Side-chain swaps in a nanobody against a DUF4351 domain-containing protein

Target, a DUF4351 domain-containing protein from Pseudomonadota (possibly one domain of it): QGIQQGIQQGIQQGIQQGRVEGRHEGEALLLARLLARRFGPLPDWVDQRLAQASDDELNSWGEAMLSAPTLAAVFSERQH

Starting nanobody: EVQLVESGGGLVQAGGSLRLSCVASGIDISNDILAWYRQPPGNERDWVATIHEEQAMYADSVKGRFTVSRDNAKNTLYLQMNSLEPEDTATYYCWDLDNQIWGQGTLVTVSS

Computed backbone of the complex, before any changes:
């Protein structure tokens, strides 16, 4: 589900409205930008993984990406 | 010389508010990925919030209470902390991912 392509509009709605769905989509877009900024162009599986992520997974990966040594390590530290 | 310097910490009663600042010198942080961390006494450093451009993420423990923001004209990162709890007591650090630089920290103590 191309979460990255749909996120731009969802981010604007979610942030202004405070809805869980929009906040979730905004966090996924931010995380994708952070990962790409740190690790370079992202393989396609990352987009799919982010599109299916829970709120807990997004938060865990957001924390992990700040210190993880590799892209793969970010996703191996997910919470239950 | 490149530095991040936090300020604004202090003693505050539970339920109170505090605004932390992190001023950058020697670098322009306007396009950087920036984060706040905190280290409670005797514990490891915990992630608090991340901001890039206008988008932010927050640790669950601070969502709805803390807001990260920045003022590019002042080259400064902020953390607005509301509804403070004793568990928020920690030394707060700012971090610039792009330049891999930590600030020196500012102590926040929340009394019950």

The modelled site was helical, with hydrophobic target residues L30, L34 and L66 alongside the positively charged R33, R37 and R38. The nanobody met it with all three CDR loops, while its framework residues Y37 and W47 lay against target L66.

Every structure and binding effect described here was computed, not measured. Residues are numbered sequentially along each chain, not by an antibody scheme. Each variant was built on the template, meaning the best design up to that point, and all swaps were in the binder.

1. I33H and D98I replaced a CDR1 isoleucine resting against target L34 and R37 and a CDR3 aspartate salt-bridged to R37. Computationally, this variant bound less favorably than the starting template. It could not be placed reliably on the target, so its contacts were unknown. Losing the charge pair or making a hydrophobic contact more polar could each have hurt.

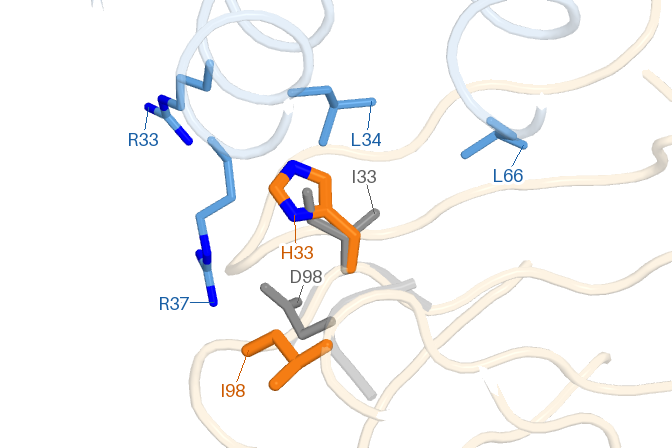
I33H and D98I overlaid on the template's pose, with old side chains gray, new ones orange, and target R33, L34, R37 and L66 blue. Dashes in these pictures mark polar contacts in a single prediction; the text follows the consensus of the predictions, so the two can differ.

2. A56G and L97D changed a CDR2 alanine that grazed target E27 and L30 and a CDR3 leucine lying against target R38. Predicted affinity diminished, and no dependable binding geometry emerged. Aspartate can pair with arginine, but this position may have needed a nonpolar surface, and glycine may have loosened CDR2.

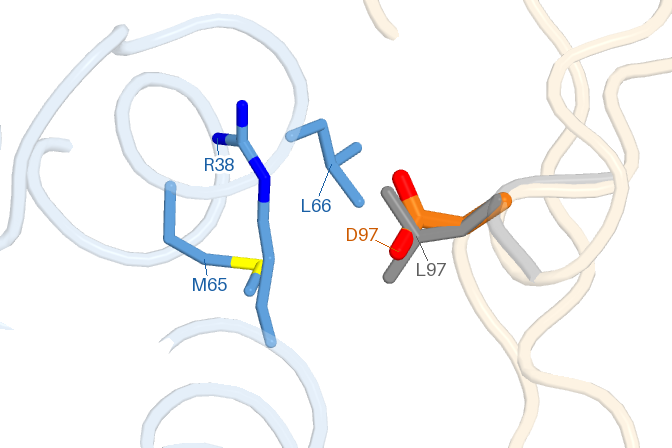
L97D overlaid on the template's pose, near target R38, M65 and L66.

3. Q55F and M57T altered two CDR2 residues that touched target L30, with the methionine also reaching target E27 and G62. The prediction was reduced binding, with the nanobody's position uncertain. Threonine may have been too short to cover methionine's patch, though the bulky phenylalanine could also have been responsible.

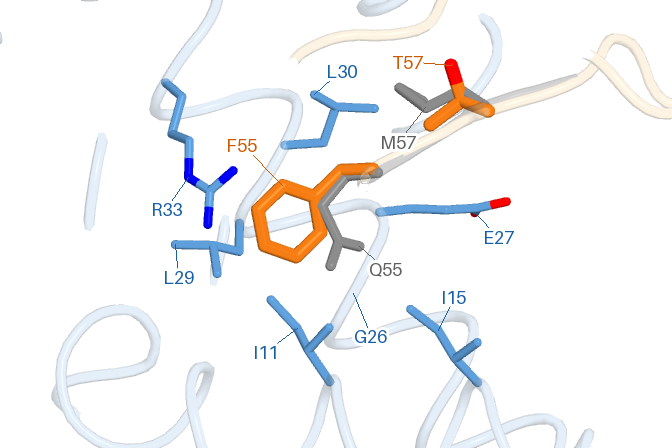
Q55F and M57T overlaid on the template's pose, near target E27, L29, L30 and R33.

4. N31L and I33E both fell in CDR1, where the backbone of N31 hydrogen-bonded to target R37 and I33 contacted target L34 and R37. Here the swaps lowered modelled binding and left the contacts unresolved. A backbone bond can survive a side-chain change, so placing a charge beside a target leucine seemed the likelier problem.

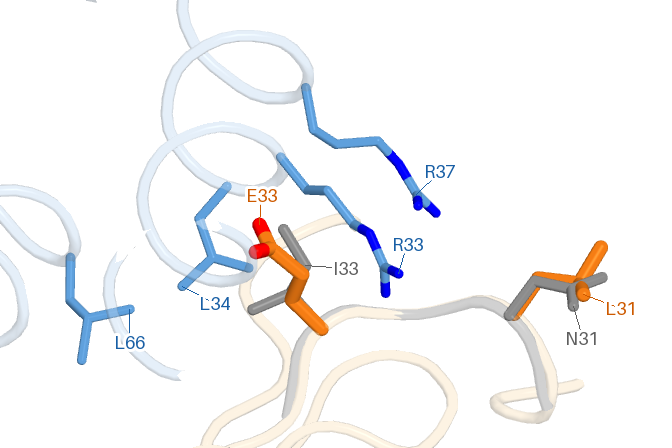
N31L and I33E overlaid on the template's pose, near target R33, L34, R37 and L66.

5. D32L and T50E replaced light contacts, from CDR1 to target R37 and from CDR2 to target L30, L34 and L66, respectively. In the computation, this variant bound less well than the template and had no trustworthy placement. Removing an acid near an arginine and adding one among leucines were both plausible costs.

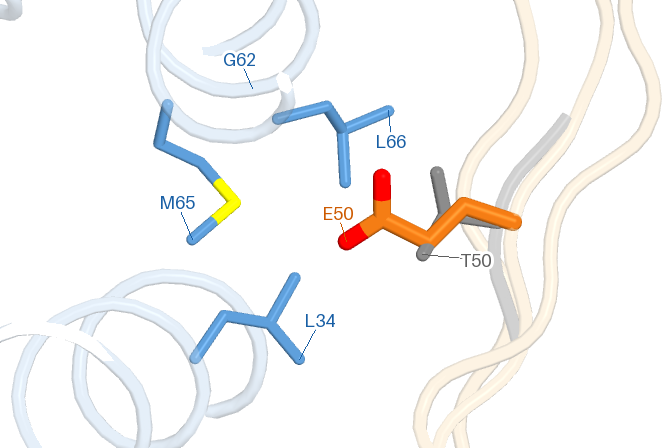
T50E overlaid on the template's pose, near target L34, G62, M65 and L66.

6. N31W and L97D enlarged the residue whose backbone bonded to target R37 and put an acid in place of the leucine against target R38. Expected affinity fell, and the geometry was unclear. Both variants carrying L97D had now lost ground, which cast suspicion on that swap without isolating it.

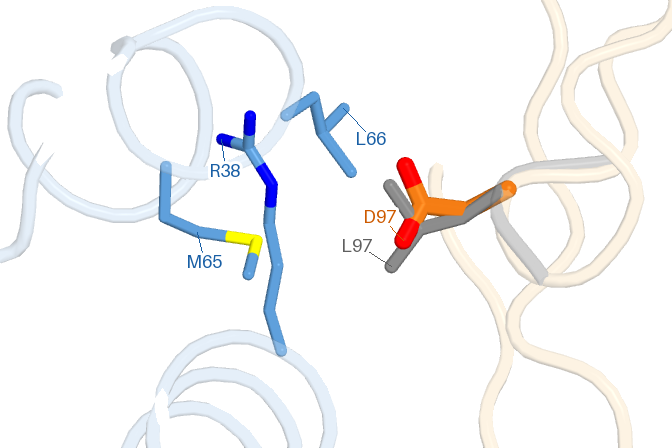
L97D overlaid on the template's pose, beside target R38, M65 and L66.

7. H52F and E53R changed neighbors in CDR2. The histidine had touched target L34 and hydrogen-bonded to R37, while the glutamate had formed a salt bridge with target R33. The prediction was enhanced binding, and this variant became the template. Binder F52 lay against target L30, R33, L34 and R37, and binder Q55 gained a hydrogen bond to R33. The phenyl ring probably suited the leucines and the arginines' hydrocarbon stems well enough to outweigh the new positive charge beside target R33.

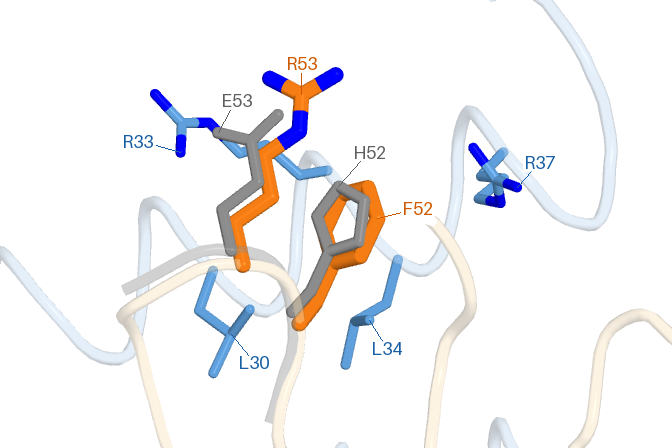
H52F and E53R with target L30, R33, L34 and R37.

8. L97G and D98E altered CDR3, where the leucine now rested on target L66 and the aspartate still paired with target R37. Here predicted binding dropped far below the new template's, with no reliable arrangement of the complex. Glycine removed a hydrophobic side chain, while glutamate kept the charge but may have been too long for the salt bridge.

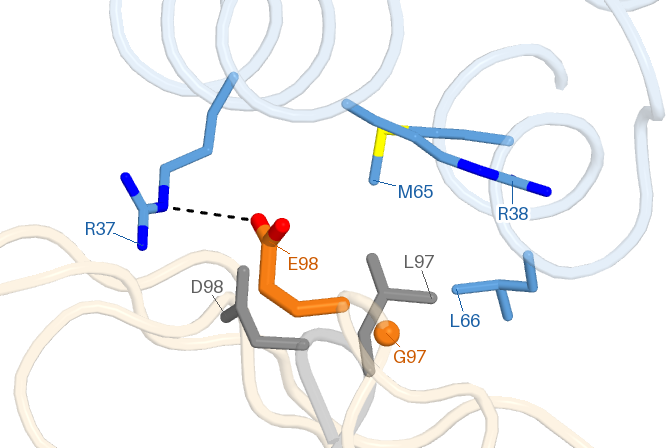
L97G and D98E with target R37, R38, M65 and L66.

9. I33V and D98E shortened the side chain against target L34 and R37 and lengthened the acid paired with R37. Computationally, this variant bound far less favorably than the template. Its contacts could not be assigned, but so large a loss from conservative swaps suggested that at least one position needed a close fit.

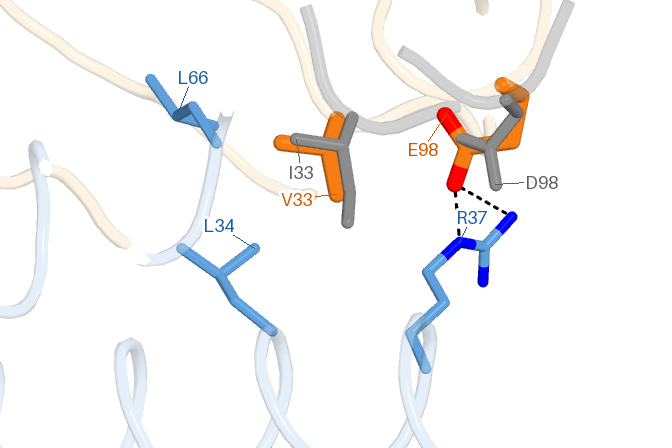
I33V and D98E with target L34, R37 and L66.

10. F52L and L97F removed the ring lying across target L30, R33, L34 and R37 and added one at the contact with target L66. Predicted affinity diminished. Binder L52 kept only target L30 and R33, and binder Q55 lost its hydrogen bond. Binder F97 reached target R38 as well as L66, and binder T50 and M57 picked up target L34 and L58, respectively. These additions apparently did not make up for the losses.

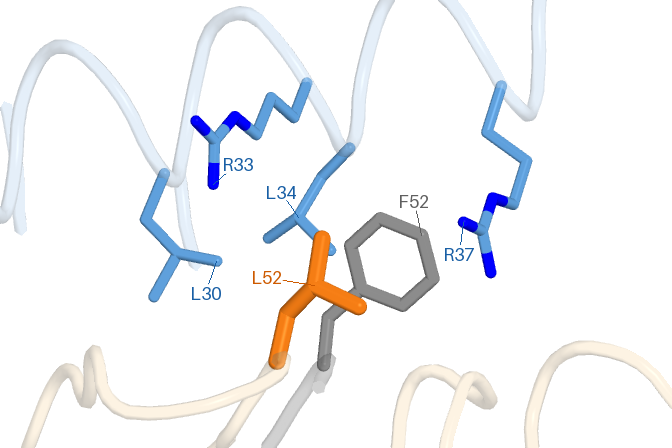
F52L with target L30, R33, L34 and R37.

11. I33V and A56G each removed one carbon, from the residue against target L34 and R37 and from the one brushing target L30. The prediction was greatly reduced binding, without a settled placement. A second large loss involving I33V suggested that the full isoleucine mattered, although both of its partner swaps had also appeared in other losing variants.

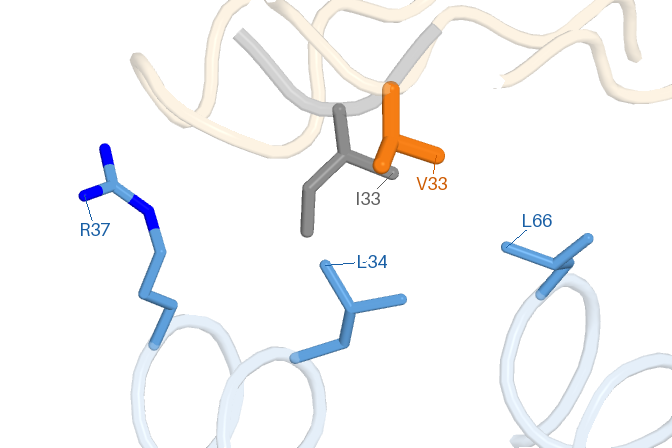
I33V with target L34, R37 and L66.

12. F52W and D98Y enlarged the ring among target L30, R33, L34 and R37 and replaced the acid bridged to R37. Here modelled binding fell sharply, and the interface was left undefined. Tryptophan may have crowded its site, and tyrosine could not supply the lost negative charge.

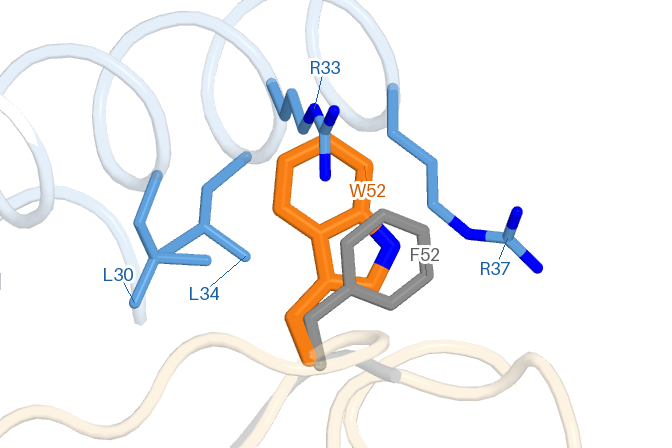
F52W overlaid on the template's pose, near target L30, R33, L34 and R37.

13. R53E and L97V returned the arginine beside target R33 to glutamate and trimmed the leucine on target L66. Computationally, this variant bound more favorably than the template and took its place. Binder E53 regained its salt bridge with target R33, while binder V97 still reached target L66. Exchanging repulsion for attraction, with binder F52 retained, was the likeliest explanation.

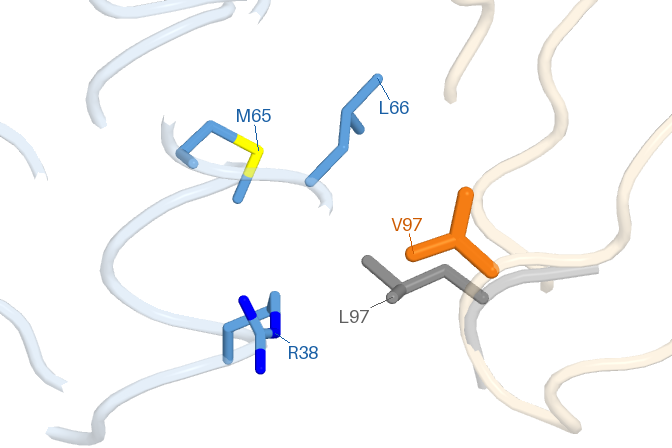
L97V with target R38, M65 and L66.

14. E54G and V97L removed a CDR2 side chain with no lasting target contact and restored leucine at the contact with target L66. Predicted affinity stayed about the same, so the template was kept. Binder G54 made no regular contact either, and L97 still touched target L66. Unless the swaps offset each other, leucine and valine served similarly, which pointed to R53E as the source of the previous gain.

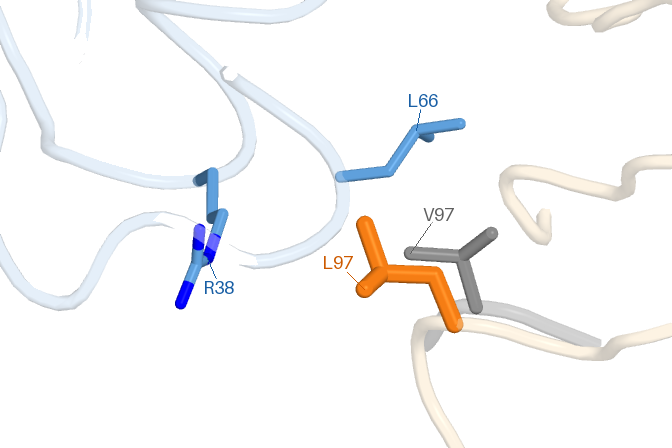
V97L with target R38 and L66.

15. N31Y and I33T changed the residue whose backbone bonded to target R37 and the isoleucine against target L34 and R37. The prediction was much weaker binding, and no contacts could be trusted. Threonine is smaller and more polar than isoleucine, so the loss fitted a need for hydrophobic bulk there, though tyrosine may have contributed.

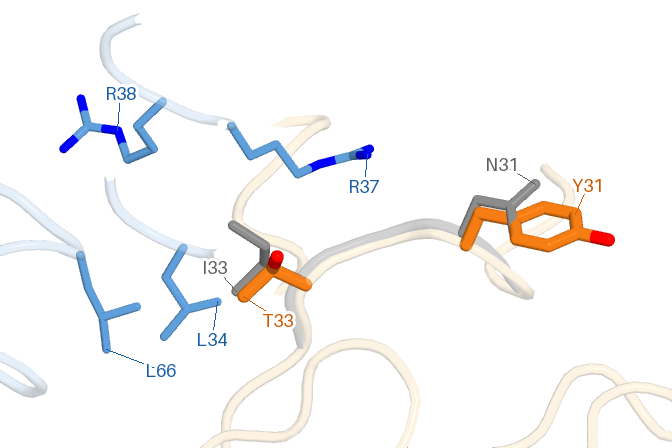
N31Y and I33T overlaid on the template's pose, near target L34, R37, R38 and L66.

16. E54G and Q55M replaced the glutamate that lacked a steady target partner and a glutamine that touched target L30 and hydrogen-bonded to R33. Here the swaps raised predicted binding, and both entered the template. Binder M55 gave up the hydrogen bond but lay along target L29, L30 and R33, while G54 remained without a partner. Since E54G had also appeared in a neutral variant, methionine's wider hydrophobic contact was the more probable cause.

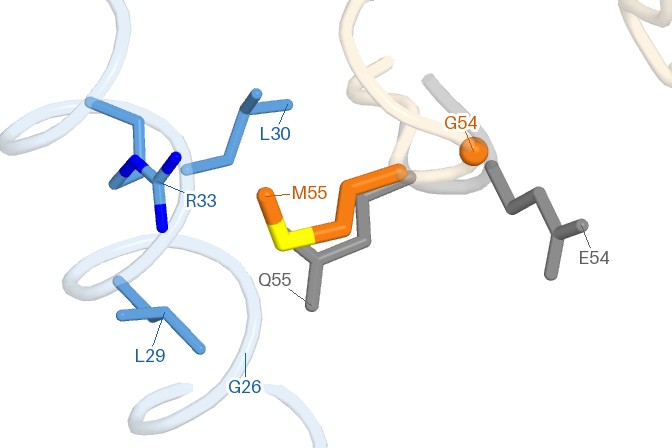
E54G and Q55M with target G26, L29, L30 and R33.

17. D32E and F52V lengthened an aspartate that by now formed a salt bridge with target R37 and removed the ring spanning target L30, R33, L34 and R37. Computationally, this variant bound far less favorably than the template. Binder E32 only skimmed target R37 and binder V52 kept only target L30, although framework W47 regained contact with target L66. Both swaps withdrew contacts from target R37, which probably contributed to the loss.

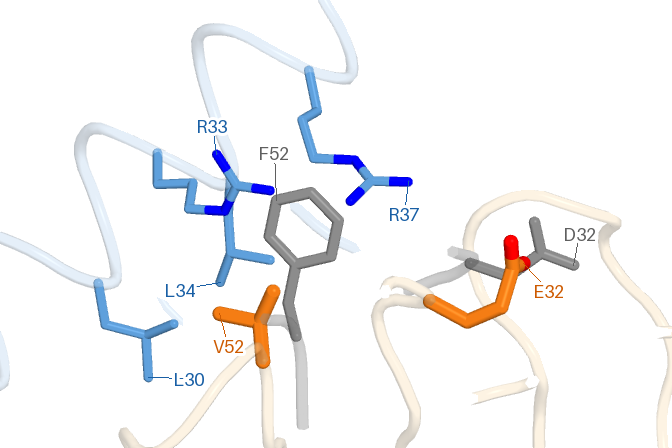
D32E and F52V with target L30, R33, L34 and R37.

The best design overall was variant 16: EVQLVESGGGLVQAGGSLRLSCVASGIDISNDILAWYRQPPGNERDWVATIFEGMAMYADSVKGRFTVSRDNAKNTLYLQMNSLEPEDTATYYCWDVDNQIWGQGTLVTVSS

It carried H52F, E54G, Q55M and L97V. Its predicted binding was far better than the starting nanobody's, with moderate confidence in the modelled interface.

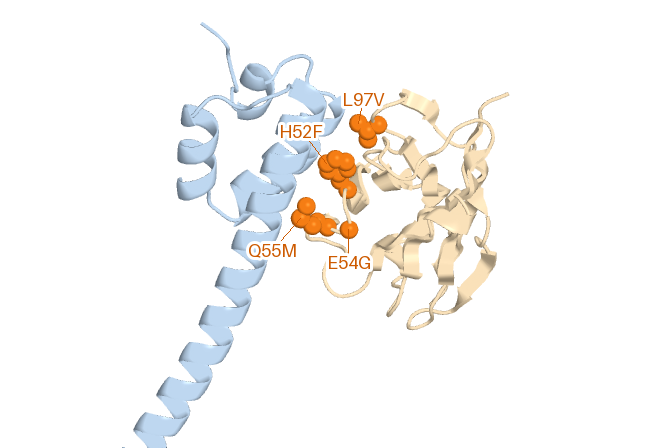
The final complex, with the target pale blue, the binder pale orange and side chains that differ from the start as orange spheres.

The predictions favored a binder that covered the target's leucines with hydrophobic side chains. Phenylalanine at binder position 52 spanned target L30, R33, L34 and R37, and methionines at 55 and 57 extended the cover around target L30. Binder I33 and T50 met target L34, while framework Y37 and valine or leucine at 97 met target L66.

They also favored acids facing the target's arginines: binder E53 for target R33, and the short aspartates D32 and D98 for target R37, which also bonded to the backbone of binder N31. In the framework, K63 paired with target E27 and W47 lay against target E63.

The predictions argued against charges at binder positions 33, 50 and 97, a smaller or more polar residue at 33, a smaller or larger one at 52, a positive charge at 53, and replacing D32 or D98, even with glutamate. Because the swaps came in pairs, each of these single-position preferences remained an inference.